The starting design was an antibody Fv modelled against a flavodoxin domain-containing protein from Bacillaceae.

Target sequence: MSCLVILQSNTGNTRTFLEFLSKNSEQDLHVCEDFNCPPLSSFESIAFGTYTWGNGKIPSEIKQFVIDHHKELKDKKVLIFGSGSTIYPRFCGAVDGLLKICSDSKANIIRTVKFEQRFDESERDETDLYYLIDSIKHWSRPSTI

Starting design: VH: QVQLQQPGTDLVKPGASVKLSCKASGYNIADYPMHWVKQRPGQGLEWIGNILAGLGILNQNEKFKNKATLTVDKSSSTAYMHLSSLTSEDSAVYYCAIENHFLDYWGQGTTLTVSS VL: DIVMTQSQKFMSTSVGDRVSVTCKASQNVENDLAWYQQKPGQSPKALIYSAVIQDSGVPDRFTGSGSGTDFTLTISDVQSEDLTEYFCEQDESLPFTFGGGTKLEIK

Predicted structure:
Amino acid sequence: MSCLVILQSNTGNTRTFLEFLSKNSEQDLHVCEDFNCPPLSSFESIAFGTYTWGNGKIPSEIKQFVIDHHKELKDKKVLIFGSGSTIYPRFCGAVDGLLKICSDSKANIIRTVKFEQRFDESERDETDLYYLIDSIKHWSRPSTI
Amino acid sequence: QVQLQQPGTDLVKPGASVKLSCKASGYNIADYPMHWVKQRPGQGLEWIGNILAGLGILNQNEKFKNKATLTVDKSSSTAYMHLSSLTSEDSAVYYCAIENHFLDYWGQGTTLTVSS
Amino acid sequence: DIVMTQSQKFMSTSVGDRVSVTCKASQNVENDLAWYQQKPGQSPKALIYSAVIQDSGVPDRFTGSGSGTDFTLTISDVQSEDLTEYFCEQDESLPFTFGGGTKLEIK
Repeated sequence: MSCLVILQSNTGNTRTFLEFLSKNSEQDLHVCEDFNCPPLSSFESIAFGTYTWGNGKIPSEIKQFVIDHHKELKDKKVLIFGSGSTIYPRFCGAVDGLLKICSDSKANIIRTVKFEQRFDESERDETDLYYLIDSIKHWSRPSTI
Repeated sequence: QVQLQQPGTDLVKPGASVKLSCKASGYNIADYPMHWVKQRPGQGLEWIGNILAGLGILNQNEKFKNKATLTVDKSSSTAYMHLSSLTSEDSAVYYCAIENHFLDYWGQGTTLTVSS
Repeated sequence: DIVMTQSQKFMSTSVGDRVSVTCKASQNVENDLAWYQQKPGQSPKALIYSAVIQDSGVPDRFTGSGSGTDFTLTISDVQSEDLTEYFCEQDESLPFTFGGGTKLEIK
């Protein structure tokens, strides 16, 4: 059994989180970047990775994917991560946008993760990093009733 | 809590100008596009334009290019729409609204009456 | 400008019924369509965005469907508070444009 990761990365910045996610996940990751993904119904745990344009908008391909599959998100454990830059308004606004769509689609949002440009765990507060790792383990663990 | 406060009414004479206000609270007004929408009694809604103050982006419906001017005063968290050369066709309710994904939050509207 | 057409200005329905409000765009707007509810004397309230996503706090009886040019807002199990006016809006291209509105009435 695996976790599904749907990724839209432009410069590779968003992709830098995948190694950390994989390292701390309790299951293997299936990464889908071409939006021809396995059926979402086959997964309990789904992650969306996105980047943010300067105007705070969600990139069009991952936005369209989430809209097209919105009914399949109900009750899924969802993690949303993304890169941005603090020089623009709405730092990582695409993460917030996907959070709204997924929440309105009745997903079980486990965690959002925002980072400046590339993910670097050494730049994070140790307490925040602990809770992030705990969230990833919870997200990746098979669900029970 | 995001809130947009607009004055309830304004009464003006034909040929005058008016500056309608929309005071934002609960978020940074510069971070999200502020939209303005016109609604005449018993009619549909018309989009006037928007302004994203943090990036200096202004989009305006060509129909209102010579009628409406949109501005934001970041220090007072207030958006303004200046309407010029008023006629009876400008009598309407004017809404401000914030775009996050679509027009998520709306002001209560200002009813503008241009009396003959 | 993209013209948004709501062909029925008025529709009669009864509490408990299923009713569908339609909206047609003059050109492809993909999924960039929203539905608003407006009660008399109130500002519009967002119901559906991206054609199919219910906004937060919107009752499950409101569903959106369609893509491209043909869109539908469906209200299942109509309640008395639903007997009001509905507008579609496209935000695919500037200027953003609204449908003319459809008012649901008792009967």

Binding effects were estimated from modelled interfaces, so structures and outcomes alike were computed rather than measured. H: and L: mark the binder's heavy and light chains, target residues have no prefix, and numbering is sequential along each chain.

The light chain lay against the target's helices. L:N31 hydrogen-bonded to Q64, while L:S50 met I67, L:V52 met H70, and L:I53 rested on H70 and I101. Framework residue L:Y49 lay against K100, I101 and D104 and hydrogen-bonded to D104, to which L:S56 made a backbone hydrogen bond. L:D55 formed a salt bridge with K100, close to the like charge of D104.

The heavy chain mainly covered loops. H:D31 touched P89 and R90, with a backbone hydrogen bond to the latter. H:Y32 leaned on R90, H:L55 on N55 and P89, and H:H101 on helical G97 and K100.

## Step 1: Neighbours in CDR-L2

With L:I53→H and L:Q54→Y, predicted affinity was far lower. L:I53 had provided a nonpolar surface for H70 and I101, whereas L:Q54 only grazed D104 and K106. The variant could not be placed reliably, so its contacts were unknown, and neither change could be blamed alone.

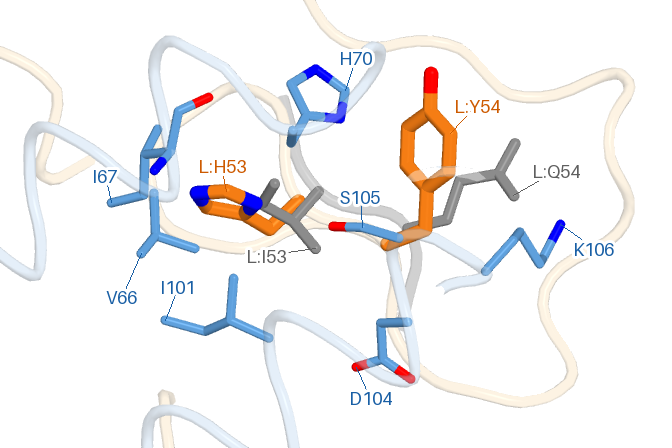
L:I53→H and L:Q54→Y, laid onto the earlier pose near H70, I101, D104 and K106, with old side chains gray, new ones orange and target residues blue. Throughout, dashed lines are the polar contacts of just the one model drawn; a bond that most other predictions lack is treated as absent in the text.

## Step 2: Heavy-chain aromatics

The calculation disfavored H:Y32→W combined with H:F102→I. Tryptophan rested on R90 as tyrosine had. In CDR-H3, isoleucine lost the phenylalanine's faint contact with K100, while H:D104 gained a salt bridge to that lysine. The added charge pair apparently did not offset the cost of one or both changes.

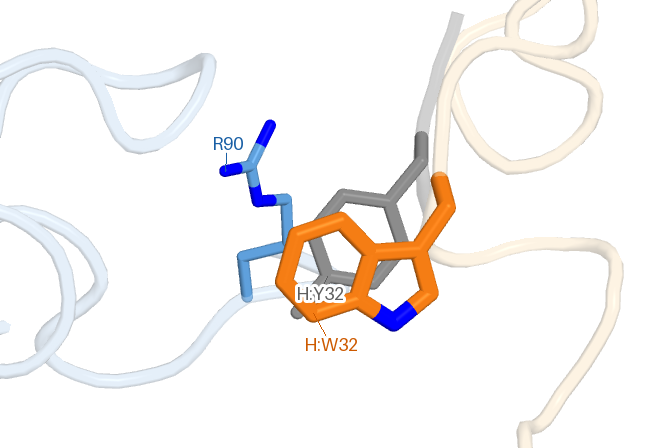
H:Y32→W beside target R90.

## Step 3: Position 55 in both chains

H:L55→W together with L:D55→Y had a strongly negative predicted effect. The leucine had fitted against N55 and P89, and the aspartate had paired with K100. No dependable pose emerged, leaving crowding at the loops and loss of the salt bridge as possible explanations.

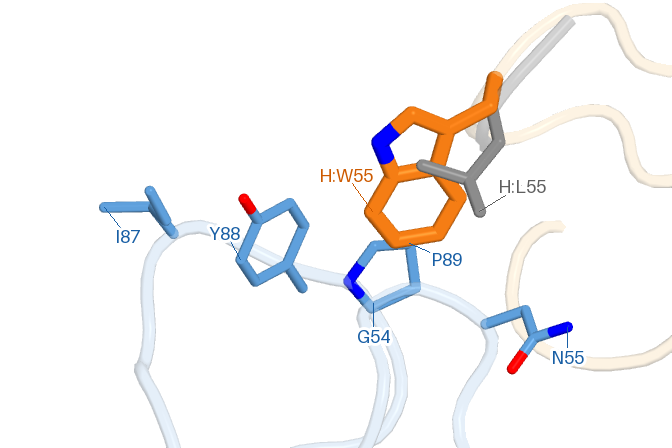
H:L55→W, superimposed on the earlier pose near target N55, Y88 and P89.

## Step 4: The framework tyrosine

The L:Y49→W variant was predicted to bind far more weakly. Tyrosine had combined packing against K100 and I101 with a hydrogen bond to D104. The larger indole may have fitted poorly there, although the variant's placement was too uncertain to show how.

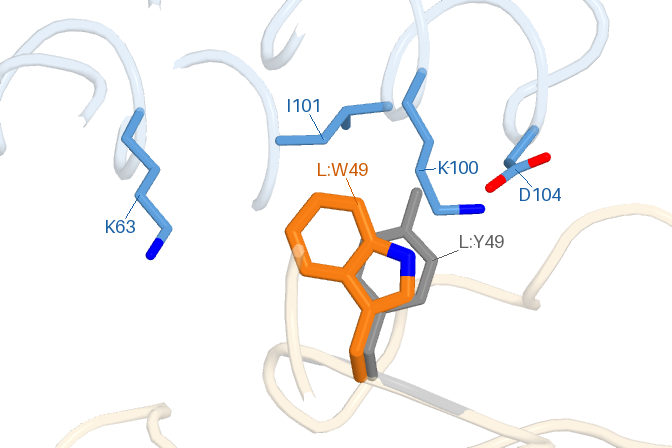
L:Y49→W, laid onto the earlier pose beside K100, I101 and D104.

## Step 5: Charge reversal in CDR-L1

L:E30→K made the modelled interaction stronger and entered the baseline. Neither residue held a steady contact with the target, so contacts did not explain the gain. A longer-range electrostatic effect of replacing an acid with a base was one possibility.

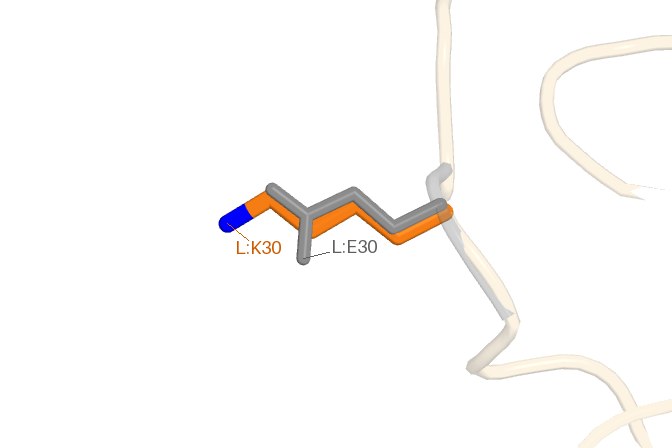
L:E30→K, with no target residue close enough to draw.

## Step 6: An amide beside K100

L:D55→N left predicted affinity about the same and was not kept. The salt bridge to K100 became a hydrogen bond, and the like-charge pairing with D104 disappeared. Lost attraction and relieved repulsion may have cancelled out. Meanwhile, H:F102 replaced H:H101 against K100.

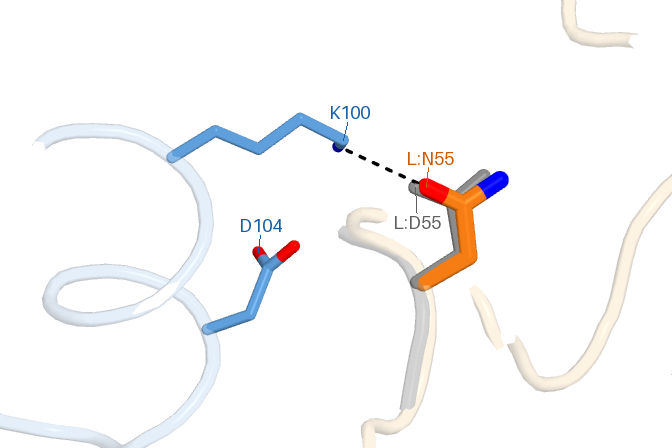
L:D55→N beside K100 and D104.

## Step 7: CDR-H1 and CDR-H2 together

The pair H:P33→Y and H:I57→E was favored by the calculation, and both joined L:K30 in the baseline. Tyrosine reached target N55, where proline had made no lasting contact, and H:F102 settled against K100. Neither residue at H:57 engaged the target steadily. The new packing offered one explanation, but the glutamate's charge could also have contributed.

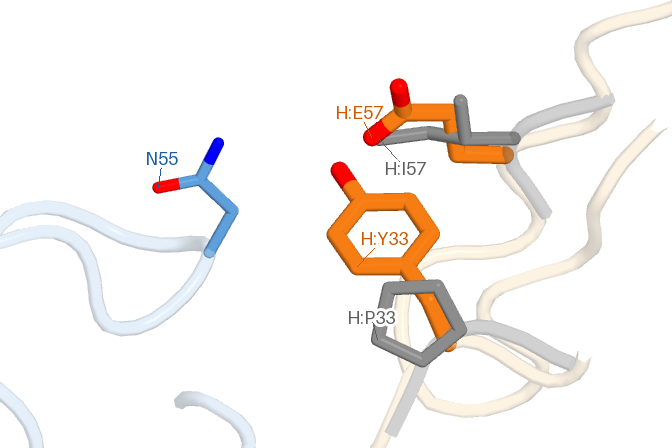
H:P33→Y and H:I57→E, shown with target N55.

## Step 8: The hydroxyl at H:33

The predicted effect of H:Y33→F was roughly neutral, and tyrosine stayed. Phenylalanine preserved the contact with N55 and also reached K57. This suggested that the hydroxyl was dispensable and that the extra contact was worth little.

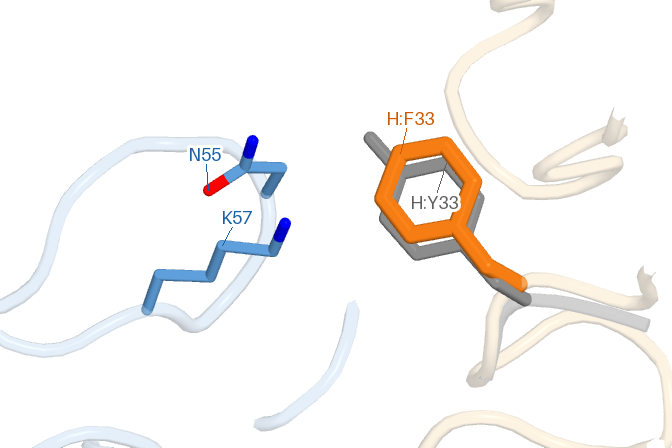
H:Y33→F near target N55 and K57.

## Step 9: Histidine at L:53

On its own, L:I53→H made the modelled interaction far weaker. The baseline isoleucine rested on H70, whereas the histidine variant had no reliable pose. A polar ring was probably a poor substitute for a branched hydrocarbon here. This change could have accounted for step 1, though the effect of L:Q54→Y remained unknown.

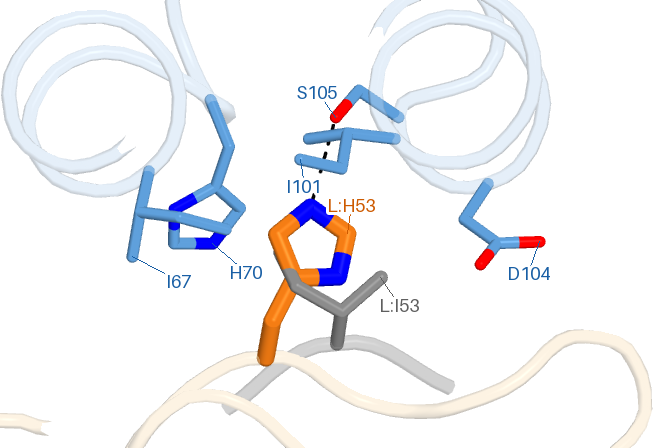
L:I53→H among I67, H70, I101, D104 and S105.

## Step 10: Small residues in CDR-H2 and CDR-L2

Predicted affinity fell sharply with H:G54→S and L:S50→P. The new serine sat against P89, which glycine had only brushed. Proline kept the contact with I67, which L:I53 now also touched. However, L:Y49 lost its hydrogen bond to D104, and both it and H:F102 came away from K100. Proline's rigid backbone may have disturbed the neighbouring tyrosine, but the two changes were not separated.

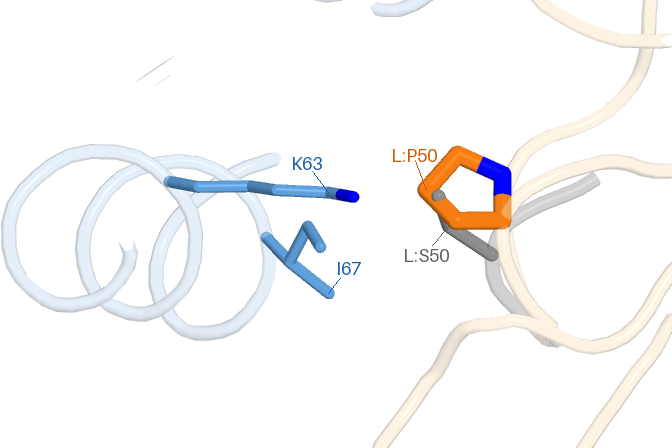
L:S50→P beside K63 and I67.

## Step 11: A ring at H:31

H:D31→F made no appreciable difference to predicted binding and was not adopted. Aspartate touched P89 in this baseline, and phenylalanine covered both P89 and R90. The broader packing may only have compensated for removing a negative charge near the arginine.

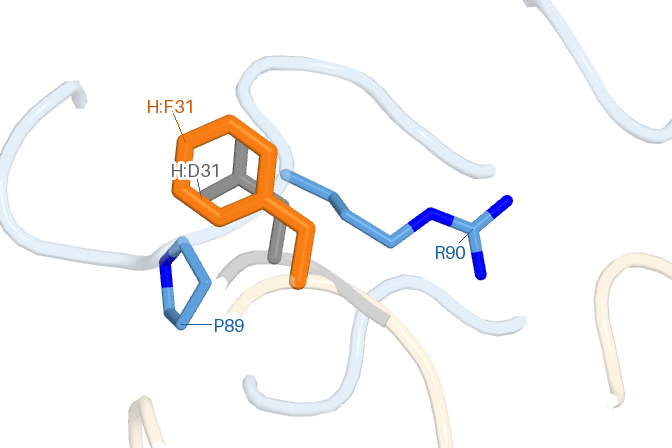
H:D31→F next to P89 and R90.

## Step 12: Proline and valine in CDR-H1

With H:Y33→P and H:M34→V, the modelled interaction was about as strong as before, so the baseline stood. The restored proline gave up N55 and only skimmed R90, while H:D31 regained its backbone hydrogen bond to R90. H:34 had no steady contact in either form. The recovered bond may have balanced the lost packing, or H:E57 may have supplied much of the gain in step 7. The accompanying valine left this unresolved.

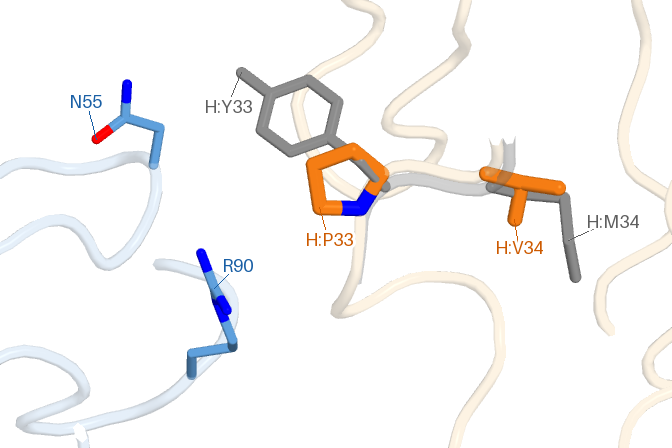
H:Y33→P and H:M34→V with target N55 and R90.

## Step 13: Leucine facing Q64

L:N31→L had a negative predicted effect. Asparagine had hydrogen-bonded to Q64 while touching I67. The similarly sized leucine touched both, but its side chain could not form that bond, suggesting that the polar pairing mattered more than added hydrophobic surface.

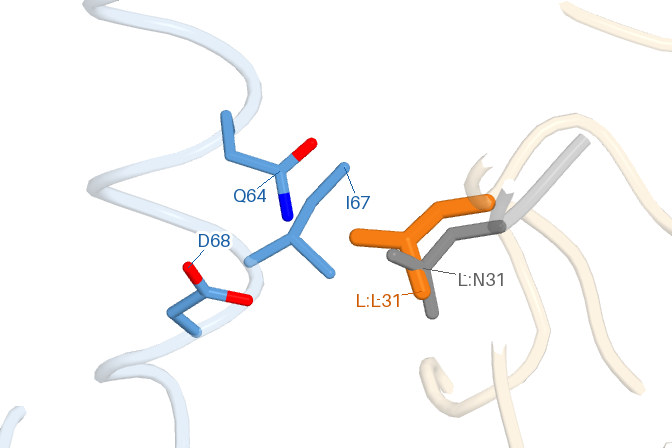
L:N31→L near Q64, I67 and D68.

## Step 14: Charge reversal in CDR-L3

The calculation was essentially indifferent to L:E92→K, which was not carried forward. Neither side chain made a persistent target contact, although H:F102 lost its packing against K100. The benefit seen in step 5 therefore did not seem to reflect a general preference for positive charge.

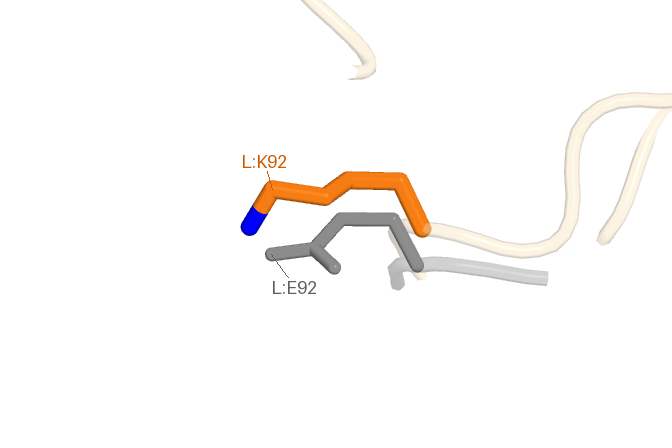
L:E92→K, with no target residue near enough to show.

## Step 15: Alanine at L:56

Predicted affinity held level after L:S56→A, and serine was retained. By this stage the serine only grazed K100 and D104, and alanine did likewise, so the hydroxyl appeared to add little. H:F102 again left K100 without evident cost.

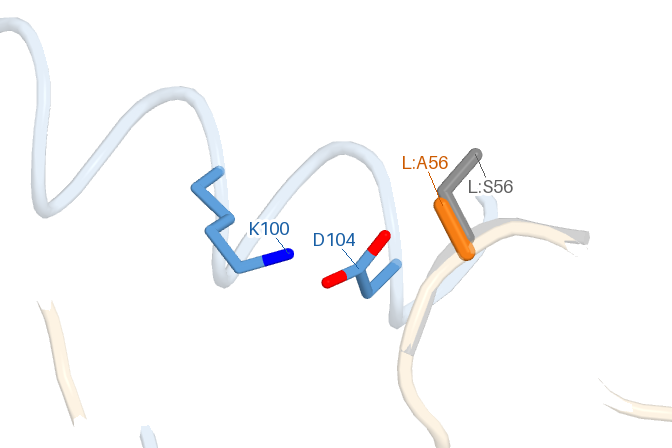
L:S56→A near K100 and D104.

## Step 16: Tryptophan at L:49 on the updated baseline

L:Y49→W was strongly disfavored in this background too. Tyrosine had packed against K100 and D104, while tryptophan lay against K100 and I101 and still hydrogen-bonded to D104. L:I53 gained contact with D104, and H:F102 lost K100. These shifts did not readily explain so large a penalty, but keeping the hydrogen bond was evidently insufficient, and ring shape may have mattered.

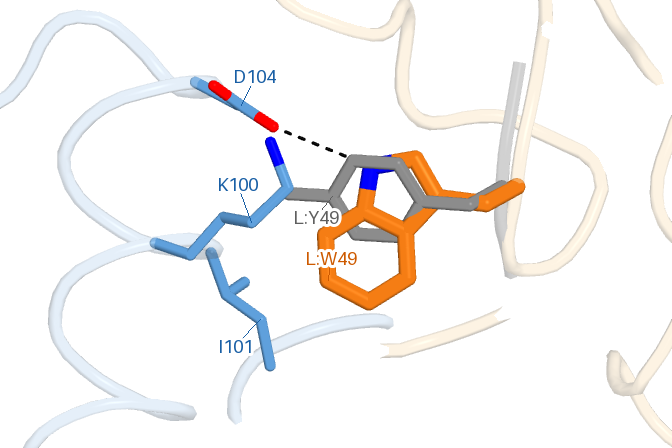
L:Y49→W beside K100, I101 and D104.

## Step 17: Tyrosine at L:53

The design carrying L:I53→Y was predicted to bind much more weakly. Where isoleucine had met H70, tyrosine spread across I67, H70, I101, D104 and S105, hydrogen-bonding to S105. L:K30 also reached Q64, and L:N31 bonded to D68. Against this, the L:D55 salt bridge to K100, the H:N100 backbone hydrogen bond to R90 and the H:F102 contact with K100 were lost. The bulky ring probably shifted the binder, gaining local contacts at the expense of more valuable ones.

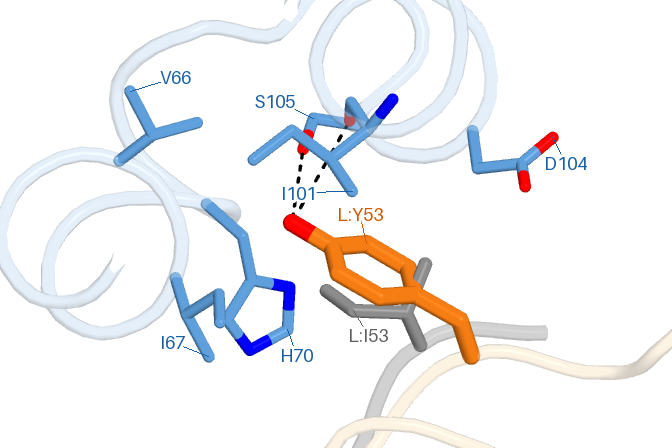
L:I53→Y among I67, H70, I101, D104 and S105.

## The resulting design

The best design overall was the baseline from step 7, carrying L:E30→K, H:P33→Y and H:I57→E. It had a confidently modelled interface and was predicted to bind far more tightly than the start.

Final design: VH: QVQLQQPGTDLVKPGASVKLSCKASGYNIADYYMHWVKQRPGQGLEWIGNILAGLGELNQNEKFKNKATLTVDKSSSTAYMHLSSLTSEDSAVYYCAIENHFLDYWGQGTTLTVSS VL: DIVMTQSQKFMSTSVGDRVSVTCKASQNVKNDLAWYQQKPGQSPKALIYSAVIQDSGVPDRFTGSGSGTDFTLTISDVQSEDLTEYFCEQDESLPFTFGGGTKLEIK

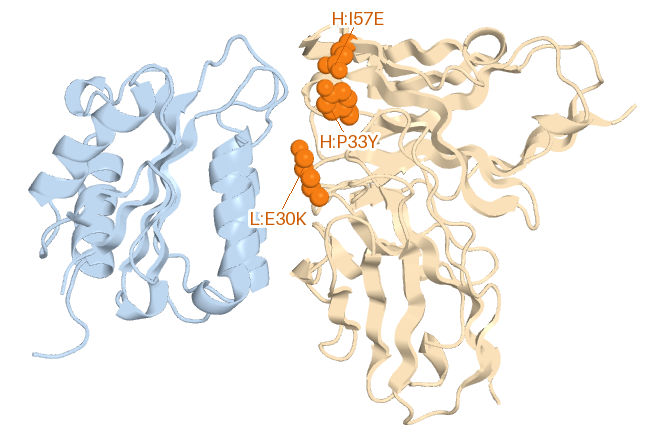
The whole final complex, with the target pale blue, the binder pale orange and side chains that differ from the start as orange spheres.

## What this target wants from a binder

On the helices, the predictions favored a close fit of moderately sized light-chain residues. The clearest preferences were tyrosine at L:49 against K100 and D104, aliphatic isoleucine at L:53 against H70, and a hydrogen-bonding amide at L:31 facing Q64. L:55 accepted aspartate or asparagine as a partner for K100. L:S50 on I67, L:V52 on H70 and a salt bridge from L:D32 to K63 completed this face, though none was tested alone.

The loop-facing side appeared more tolerant, accepting aspartate or phenylalanine at H:31 and tyrosine or phenylalanine at H:33. In the final model, H:Y33, H:L52 and H:L55 gathered around N55, with H:L55 also covering Y88 and P89, while H:Y32 and H:N100 held R90. Outside the direct contacts, the calculation favored lysine at L:30, and glutamate at H:57 when introduced with H:Y33.

The predictions argued against tryptophan at L:49, histidine or tyrosine at L:53, and leucine at L:31. Proline at L:50, tyrosine at L:55 and tryptophan at H:32 or H:55 were suspect, but appeared only in paired changes. Overall, they favored preserving the fit around H70, K100 and D104 over adding contacts with larger side chains.